# Fitting a helical minibinder to a nuclear transport factor 2 family protein

An arginine sits on a strand of our target, a nuclear transport factor 2 family protein from Sphingomicrobium, where side chains from both ends of a 63-residue minibinder converge on it. Every structure and binding outcome here comes from computation rather than a laboratory test.

Target sequence: MLSLLVAAISVPPPPPGDDRSAILATVTEVLDALMVGDAETARAHFAPEAIFPIVDARGAETRVVTLDLDAVLGFEREGLHQEPLGIPTVFQDGALAQVWVPYSFWVDGVKQHCGIDNATLVEQDGEWKITQMAFTMNSLDTCDALGAPTVANPDKVTP

Starting binder: SFEQMEKAIRAAVERVLEIVGKDDFTKEEAFEIARLIYDVLKEEGIPGVTYLDVVVYFLSSNN

Predicted structure:
Amino acid sequence: MLSLLVAAISVPPPPPGDDRSAILATVTEVLDALMVGDAETARAHFAPEAIFPIVDARGAETRVVTLDLDAVLGFEREGLHQEPLGIPTVFQDGALAQVWVPYSFWVDGVKQHCGIDNATLVEQDGEWKITQMAFTMNSLDTCDALGAPTVANPDKVTP
Amino acid sequence: SFEQMEKAIRAAVERVLEIVGKDDFTKEEAFEIARLIYDVLKEEGIPGVTYLDVVVYFLSSNN
């Protein structure tokens, strides 16, 4: 009985140089800030030259555009925006990281599309900064196979 | 549907560009035009269209 309690309260810290939790937190904090229009908080997590390659695969032909940070931070928003994440894959080699994660995007409780968020990050001066946030926009009928979240807020259990 | 949304965006683009009267834009002008297109769609009550949808359609079509 006593050994189970000791094991529960003695969670070890991550190994030195394993920043994957902080890397993922950077991405989730940025997405949360973008969803509520908090440009100041979002900008703090990006490199100044960050780019946003966008691949829209919903139509008959794929559309590709690349936006800069100022364009993304200036997006018009209306309604409640939510972008829950599926199961992430996080890779790190020293001061370089990548996050690959399925997402779904919702406005006022209505799913708009899904895709992959693909972030590249570097660590500078003890801080992780996103240098690229690429994403796909996929048709709704592909979302389940992609692993995209099926509800707008998976951490909430309310009618 | 996506097809209905894309058709609505295309129609709004055509109407806005007819008023603007040119087809060569700076980056800043292109985003201003994208906002006008979005505002037209919003005023018409077209459901399920986001600003991102308009930006991707308009910028990919005019590159």
């Amino acid at each position: 009985m006593l050994s189970l309690l000791v094991a529960a309260i003695s969670v070890p810290p991550p190994p030195p140089g394993d920043d994957r939790s902080a890397i993922l937190a950077t991405v989730t904090e940025v997405l949360d800030a973008l969803m509520v229009g908090d440009a100041e908080t979002a900008r703090a997590h990006f490199a100044p030259e960050a780019i946003f390659p966008i691949v829209d695969a919903r139509g008959a032909e794929t559309r590709v555009v690349t936006l800069d940070l100022d364009a993304v931070l200036g997006f018009e928003r209306e309604g409640l925006h939510q972008e829950p994440l599926g199961i992430p894959t996080v890779f790190q080699d020293g001061a370089l990281a990548q996050v690959w994660v399925p997402y779904s995007f919702w406005v006022d409780g209505v799913k708009q599309h899904c895709g992959i968020d693909n972030a590249t990050l570097v660590e500078q001066d003890g801080e992780w900064k996103i240098t690229q946030m690429a994403f796909t926009m996929n048709s709704l009928d592909t979302c389940d196979a992609l692993g995209a979240p099926t509800v707008a807020n998976p951490d909430k259990v309310t009618p | 549907s996506f097809e209905q949304m894309e058709k609505a965006i295309r129609a709004a683009v055509e109407r806005v560009l007819e008023i603007v009267g040119k087809d060569d834009f700076t980056k800043e002008e292109a985003f201003e035009i994208a906002r006008l297109i979005y505002d037209v769609l919003k005023e018409e009550g077209i459901p399920g269209v986001t600003y991102l949808d308009v930006v991707v359609y308009f910028l990919s079509s005019n590159n």

The arginine is the target's R63, met by the binder's E6, Y57, S60 and S61. The binder's third helix (including positions 51 to 61) also lays greasy side chains against the target's I54, V65, L67, F75, F135 and M137. Its second helix (including 27 to 42) faces the target's D68, A71, E76 and E78, while its first brings F2 to the target's R58 and G59.

All substitutions are in the binder. Each variant is built on, and compared with, the working design, meaning the best one so far.

## F31L+Y51F+N63Q

For F31L+Y51F+N63Q, the predicted verdict is stabilizing for binding. F51 drops a hydroxyl but still rests on the target's F75 and E76. The smaller L31 leaves the target's L67 and only grazes A71, and binder position 63, in a loop, makes no lasting contact either way. The binder's V55 and V56 newly reach the target's F75 and R63, respectively, so the third helix may sit more snugly. No substitution can take sole credit, and all three enter the working design.

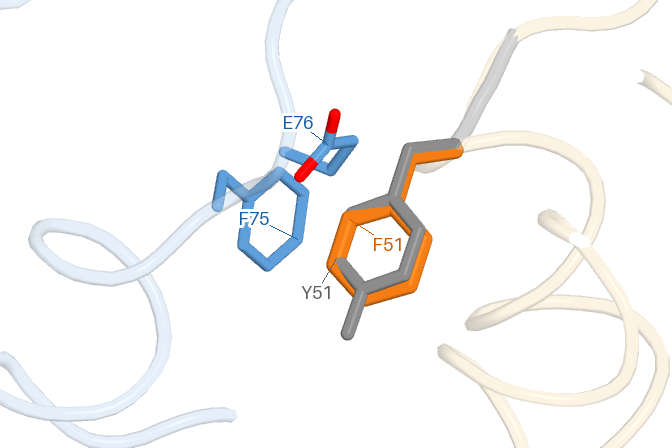
Y51F beside the target's F75 and E76, with the old side chain gray, the new one orange and target residues blue. The close-ups each come from a single predicted structure, whose polar contacts are dashed; some don't hold up in repeat predictions, and the text doesn't count them.

## K27N+Y57D+S60V

Predicted binding by the K27N+Y57D+S60V variant trails that of the working design. D57 trades packing on the target's R63 for a salt bridge, V60 touches the target's V65 but cannot keep serine's hydrogen bond to R63, and N27 loses a faint contact. The arginine may prefer its earlier mix of ring and hydroxyl.

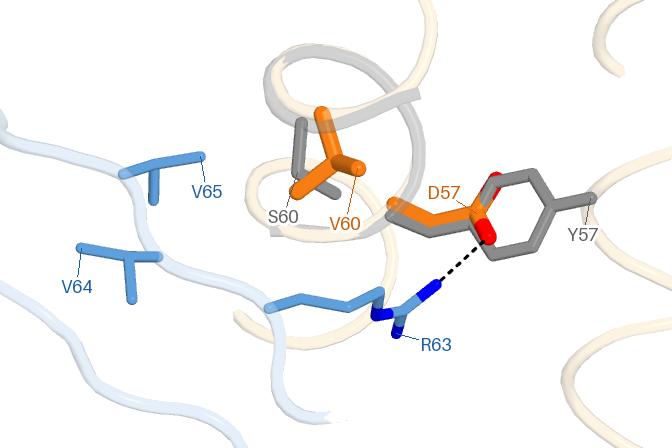
S60V and Y57D with the target's R63, V64 and V65.

## K27R+F51Q+V56G

Bearing K27R+F51Q+V56G, the binder is predicted to bind much less strongly. R27 and Q51 gain hydrogen bonds to the target's backbone, at T66 and E76, but G56 abandons valine's packing on the target's I54, D56 and R63. Glycine leaves a gap and tends to loosen helices, making it a plausible culprit.

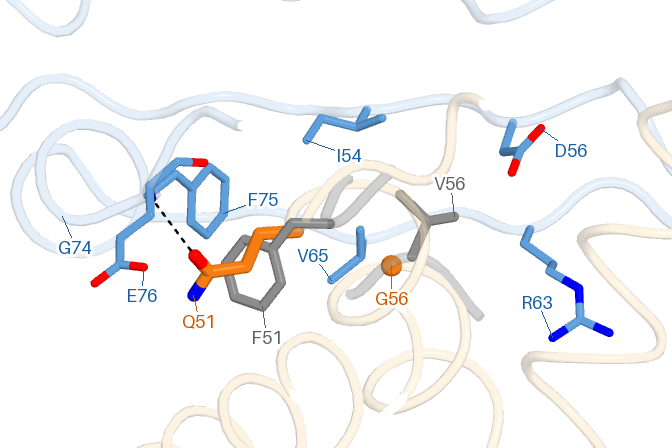
V56G and F51Q with the target's I54, D56, R63, V65, F75 and E76.

## K27E+S61L

The modelled interaction of the K27E+S61L variant keeps about the strength of the working design. E27 brings like charge near the target's D68, and L61 brushes the target's R63 as serine did. Both probably lie too far toward the rim to matter much here. Neither is kept.

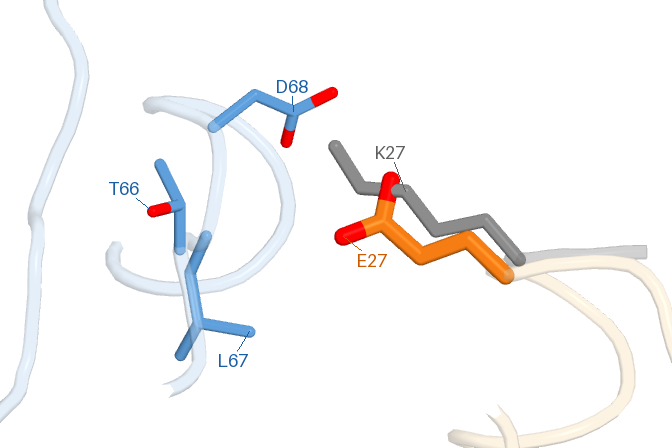
K27E near the target's T66, L67 and D68.

## Y38Q+V56R+S61Y

It would seem that Y38Q+V56R+S61Y leaves predicted affinity far lower. No reliable bound arrangement emerges, so we can only reason from the old contacts. R56 would push a long, positive side chain into valine's place beside the target's I54 and R63, and Q38 removes the ring that lay on the target's E76.

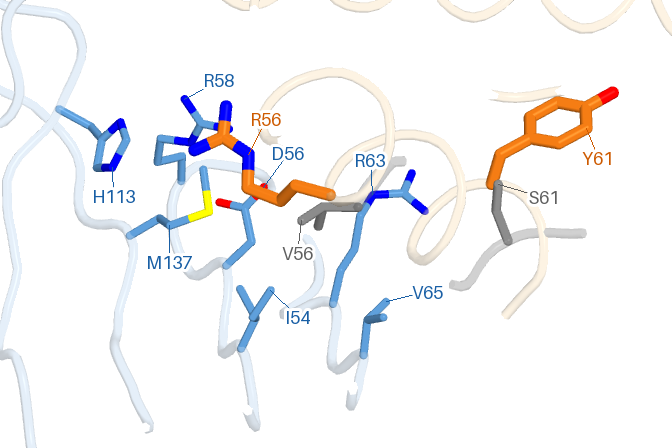
V56R and S61Y laid onto the earlier design's pose, near the target's I54, D56, R58 and R63.

## L31F+L52Y

Following L31F+L52Y, the complex is predicted to be far less stable. F31 gains packing on the target's A71 and F75, but Y52 holds only F75, losing leucine's contact with F135 and M137. Since the starting design accommodated F31, suspicion falls on tyrosine, whose rigid, polar-tipped ring may not fit this greasy patch.

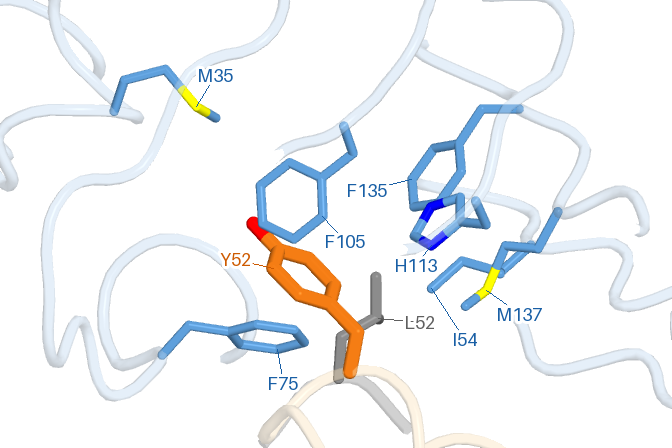
L52Y among the target's F75, F135 and M137.

## I19E+F51Y

The computed verdict on I19E+F51Y is neutral for binding. Position 19, on the binder's first helix, stays clear of the target, and Y51 covers the target's F75 and E76 just as phenylalanine does. The hydroxyl appears to matter little, and the working design stands.

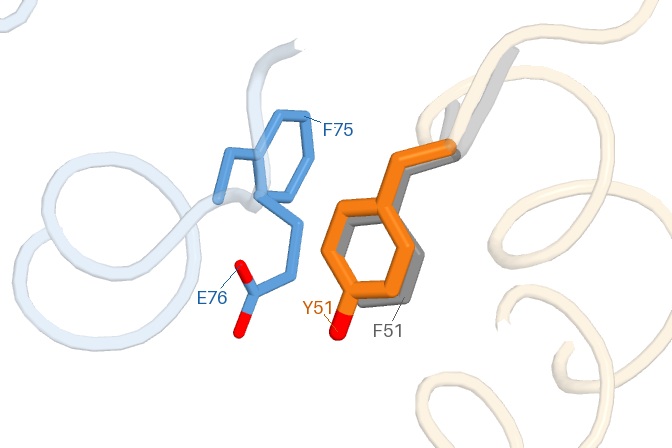
F51Y against the target's F75 and E76.

## E6M+K42E+F51N

Predicted binding by E6M+K42E+F51N falls far short of the working design, with no trustworthy placement on the target. M6 cannot form the salt bridge to the target's R63, E42 would repel the target's E78 instead of pairing with it, and N51 offers the target's F75 little greasy surface. Any of these could contribute.

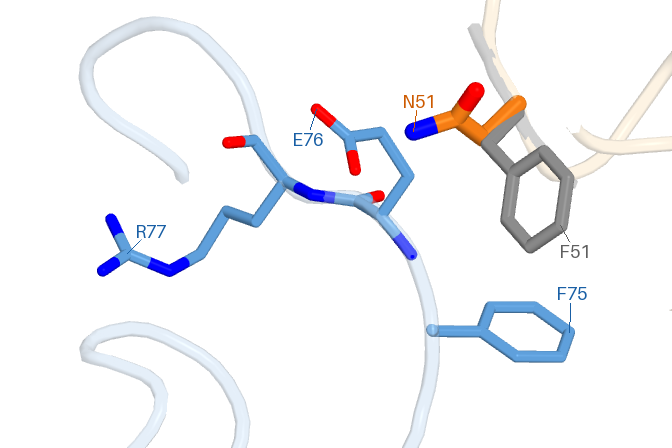
F51N laid onto the earlier design's pose, beside the target's F75, E76 and R77.

## F2Y+L52A+V56I

With F2Y+L52A+V56I, the binder is expected to hold the target less strongly. Y2 preserves the old contacts, and I56 swaps the target's R63 for V65 and M137. A52, however, is too short to reach the target's F135 and M137, and the extra bulk at 56 seemingly does not compensate.

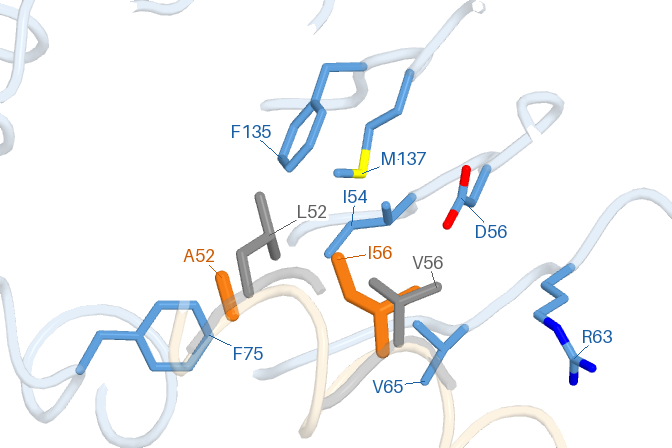
V56I and L52A with the target's I54, V65, F75, F135 and M137.

## K27R+F51L

The K27R+F51L variant roughly matches the working design in modelled strength. R27 again hydrogen-bonds to the backbone of the target's T66, while L51 keeps the target's F75 and releases E76. Position 51 apparently can do without a ring, though a gain and a loss could be cancelling. The pair is not adopted.

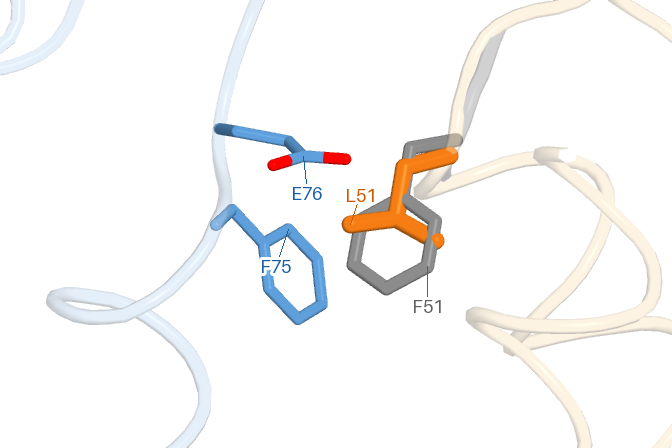
F51L beside the target's F75 and E76.

## F2M+L52E+V55A

F2M+L52E+V55A appears to leave predicted affinity much lower. M2 retains phenylalanine's contacts. E52 still touches the target's F75, F135 and M137, but burying a carboxylate there probably costs it its surrounding water with little in return. A55 also loses the target's L67 and F75, and the binder's L59 slips off the target's V65.

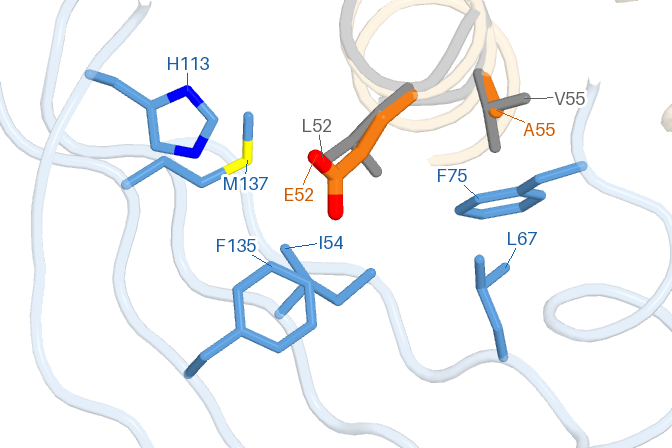
L52E and V55A with the target's L67, F75, F135 and M137.

## F2W+F51E+V55Y

After F2W+F51E+V55Y, the modelled complex is less stable. W2 keeps the target's R58 but loses G59, and Y55 keeps F75 but loses L67, so bigger rings buy no extra coverage. E51 hydrogen-bonds to the backbone of the target's E76, yet puts negative charge beside an acidic loop, which may offset that bond.

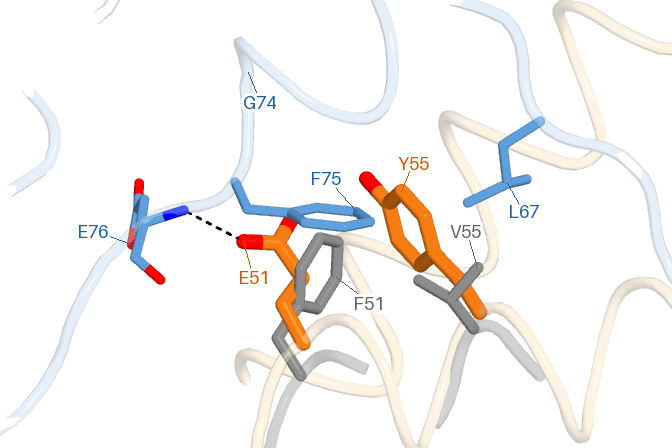
F51E and V55Y with the target's L67, F75 and E76.

## F2D+L31K

F2D+L31K is predicted to be destabilizing for binding. D2 stays on the target's R58 and exchanges G59 for a hydrogen bond to S139, while K31 leans on the target's A71. The binder's V55 and V56 lose the target's F75 and R63, respectively. Charged groups may be poor replacements for these nonpolar ones, though the contacts do not single out a cause.

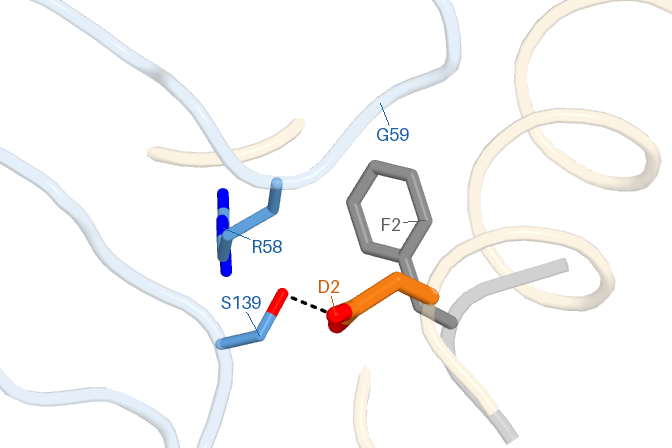
F2D near the target's R58, G59 and S139.

## Y38M+D53E+V55D

Computed binding by Y38M+D53E+V55D lags far behind the working design, and no dependable complex forms in the model. D55 would press a charge against the target's L67 and F75, the likeliest problem. M38 also cannot make tyrosine's hydrogen bond to the target's E78, and E53 lengthens the acid that paired with the target's R58.

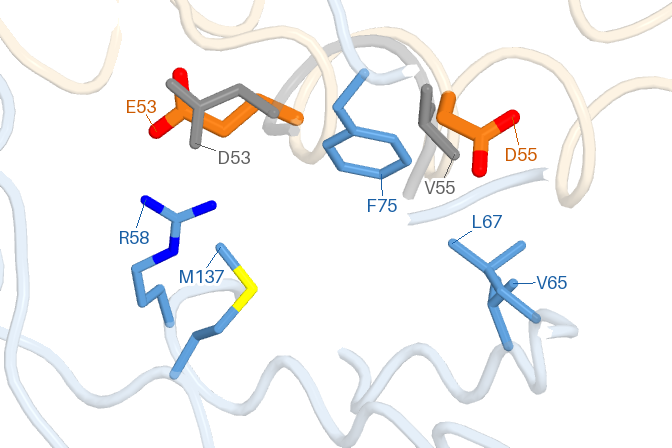
D53E and V55D laid onto the earlier design's pose, near the target's R58, L67 and F75.

## E6L+F51Y+L52M

Carrying E6L+F51Y+L52M, the binder is predicted to bind less strongly. Y51 and M52 preserve their predecessors' contacts, whereas L6 gives up the salt bridge to the target's R63. That is the most visible loss, although flexible methionine may also fit less well than leucine.

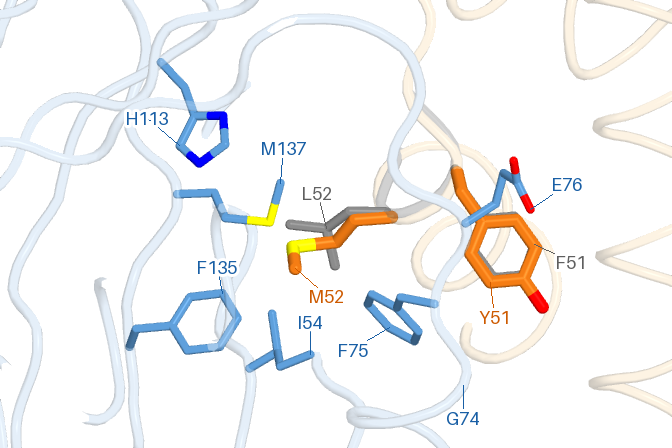
L52M and F51Y with the target's F75, E76, F135 and M137.

## F2D+Y38Q+F51H

The interaction made by F2D+Y38Q+F51H loses predicted strength against the working design. D2 hydrogen-bonds to the target's S139, Q38 to its E76, and H51 to that glutamate's backbone. Meanwhile Q38 gives up tyrosine's packing and its bond to the target's E78, and the binder's L59 leaves the target's V65. Exposed hydrogen bonds compete with water and probably cannot repay these losses.

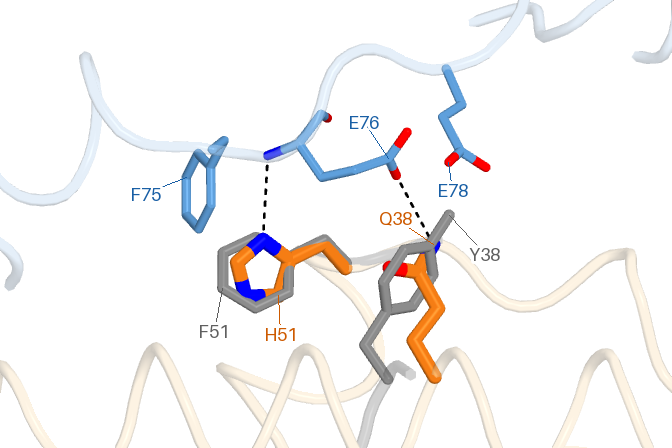
F51H and Y38Q with the target's F75, E76 and E78.

## F2L+V55D+L59H

F2L+V55D+L59H seems to leave computed affinity far lower, without a credible binding pose. H59 makes the partner of the target's V65 more polar, and D55 again aims a charge at the target's L67 and F75. Both variants containing D55 lose their pose, which implicates it without isolating it.

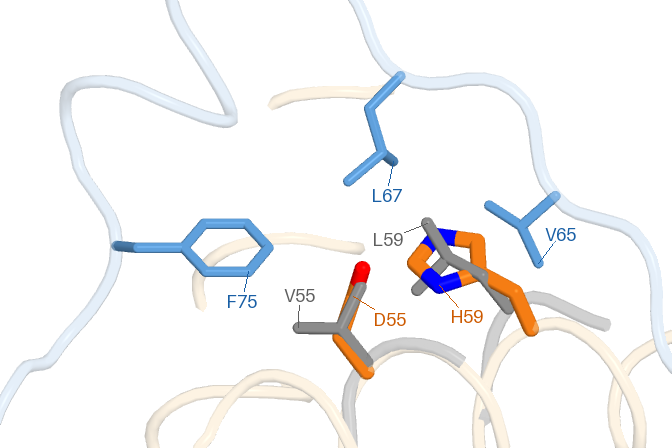
L59H and V55D laid onto the earlier design's pose, beside the target's V65, L67 and F75.

## F51W+V55I+S60F

Following F51W+V55I+S60F, the predicted complex is less stable. I55 keeps valine's contacts, and W51 holds the target's F75 but not E76. F60 lies on the target's E61 and R63 at the expense of serine's hydrogen bond. As with S60V, losing that bond may be part of the cost.

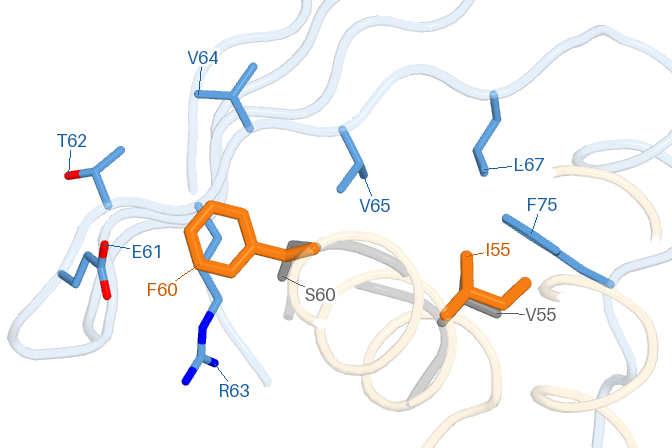
S60F and V55I with the target's E61, R63, L67 and F75.

## K27Y+R35K

K27Y+R35K earns a predicted verdict of stabilizing for binding. Where K27 merely skimmed the target's T66, Y27 packs against L67 and D68 and hydrogen-bonds to both the side chain and backbone of D68. K35, like the arginine before it, makes only glancing contact.

The binder's K42 loses its salt bridge to the target's E78, and V55 and L59 lose some packing. Tyrosine's combination of ring and hydroxyl plausibly outweighs this, though it is never tested alone. Both substitutions join the working design.

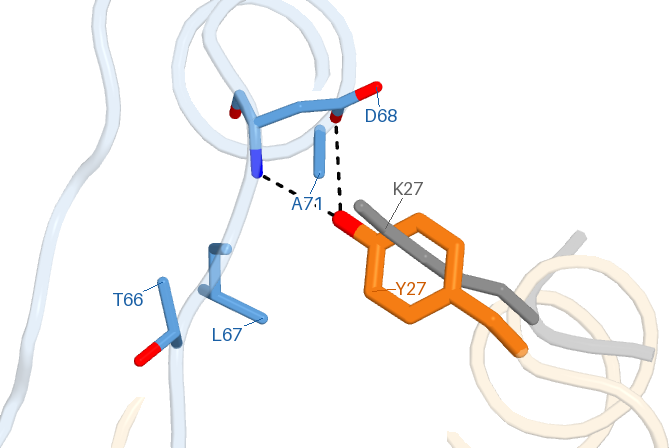
K27Y with the target's T66, L67, D68 and A71.

## What this target wants

The best design overall is the starting binder with K27Y+F31L+R35K+Y51F+N63Q. Its interface is confidently modelled, and it is predicted to bind better than the start.

Final binder: SFEQMEKAIRAAVERVLEIVGKDDFTYEEALEIAKLIYDVLKEEGIPGVTFLDVVVYFLSSNQ

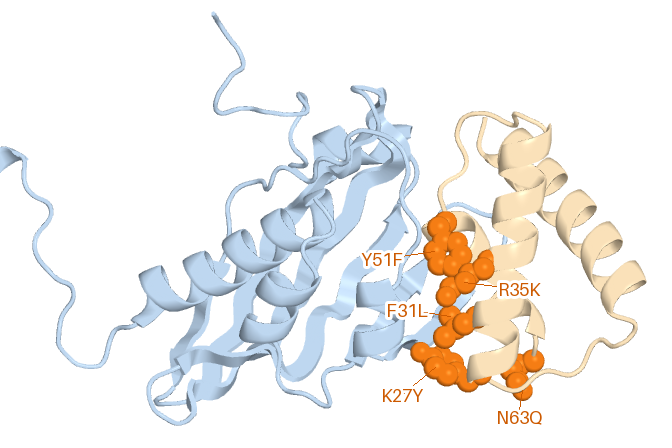
The whole final complex, with the target pale blue, the binder pale orange and side chains that differ from the start as orange spheres.

Because substitutions came in groups, the preferences are inferences. The predictions favor a nonpolar core on the binder's third helix: L52 against the target's F75, F135 and M137, V55 against L67, and V56 beside D56 and R63. Binder position 51 accepts phenylalanine, tyrosine or leucine over the target's F75.

Around that core, they favor keeping the binder's E6, Y57 and S60 to give the target's R63 a charge partner, a ring and a hydroxyl. The binder's F2 and D53 stay beside the target's R58, and Y38 and K42 at the acidic loop containing E76. At the rim, binder position 27 tolerates either charge, but tyrosine, combining packing with hydrogen bonds to the target's D68, looks best.

The predictions argue against charged or very small side chains at binder positions 52, 55 and 56, tyrosine at 52, and trading away nonpolar packing for an exposed hydrogen bond.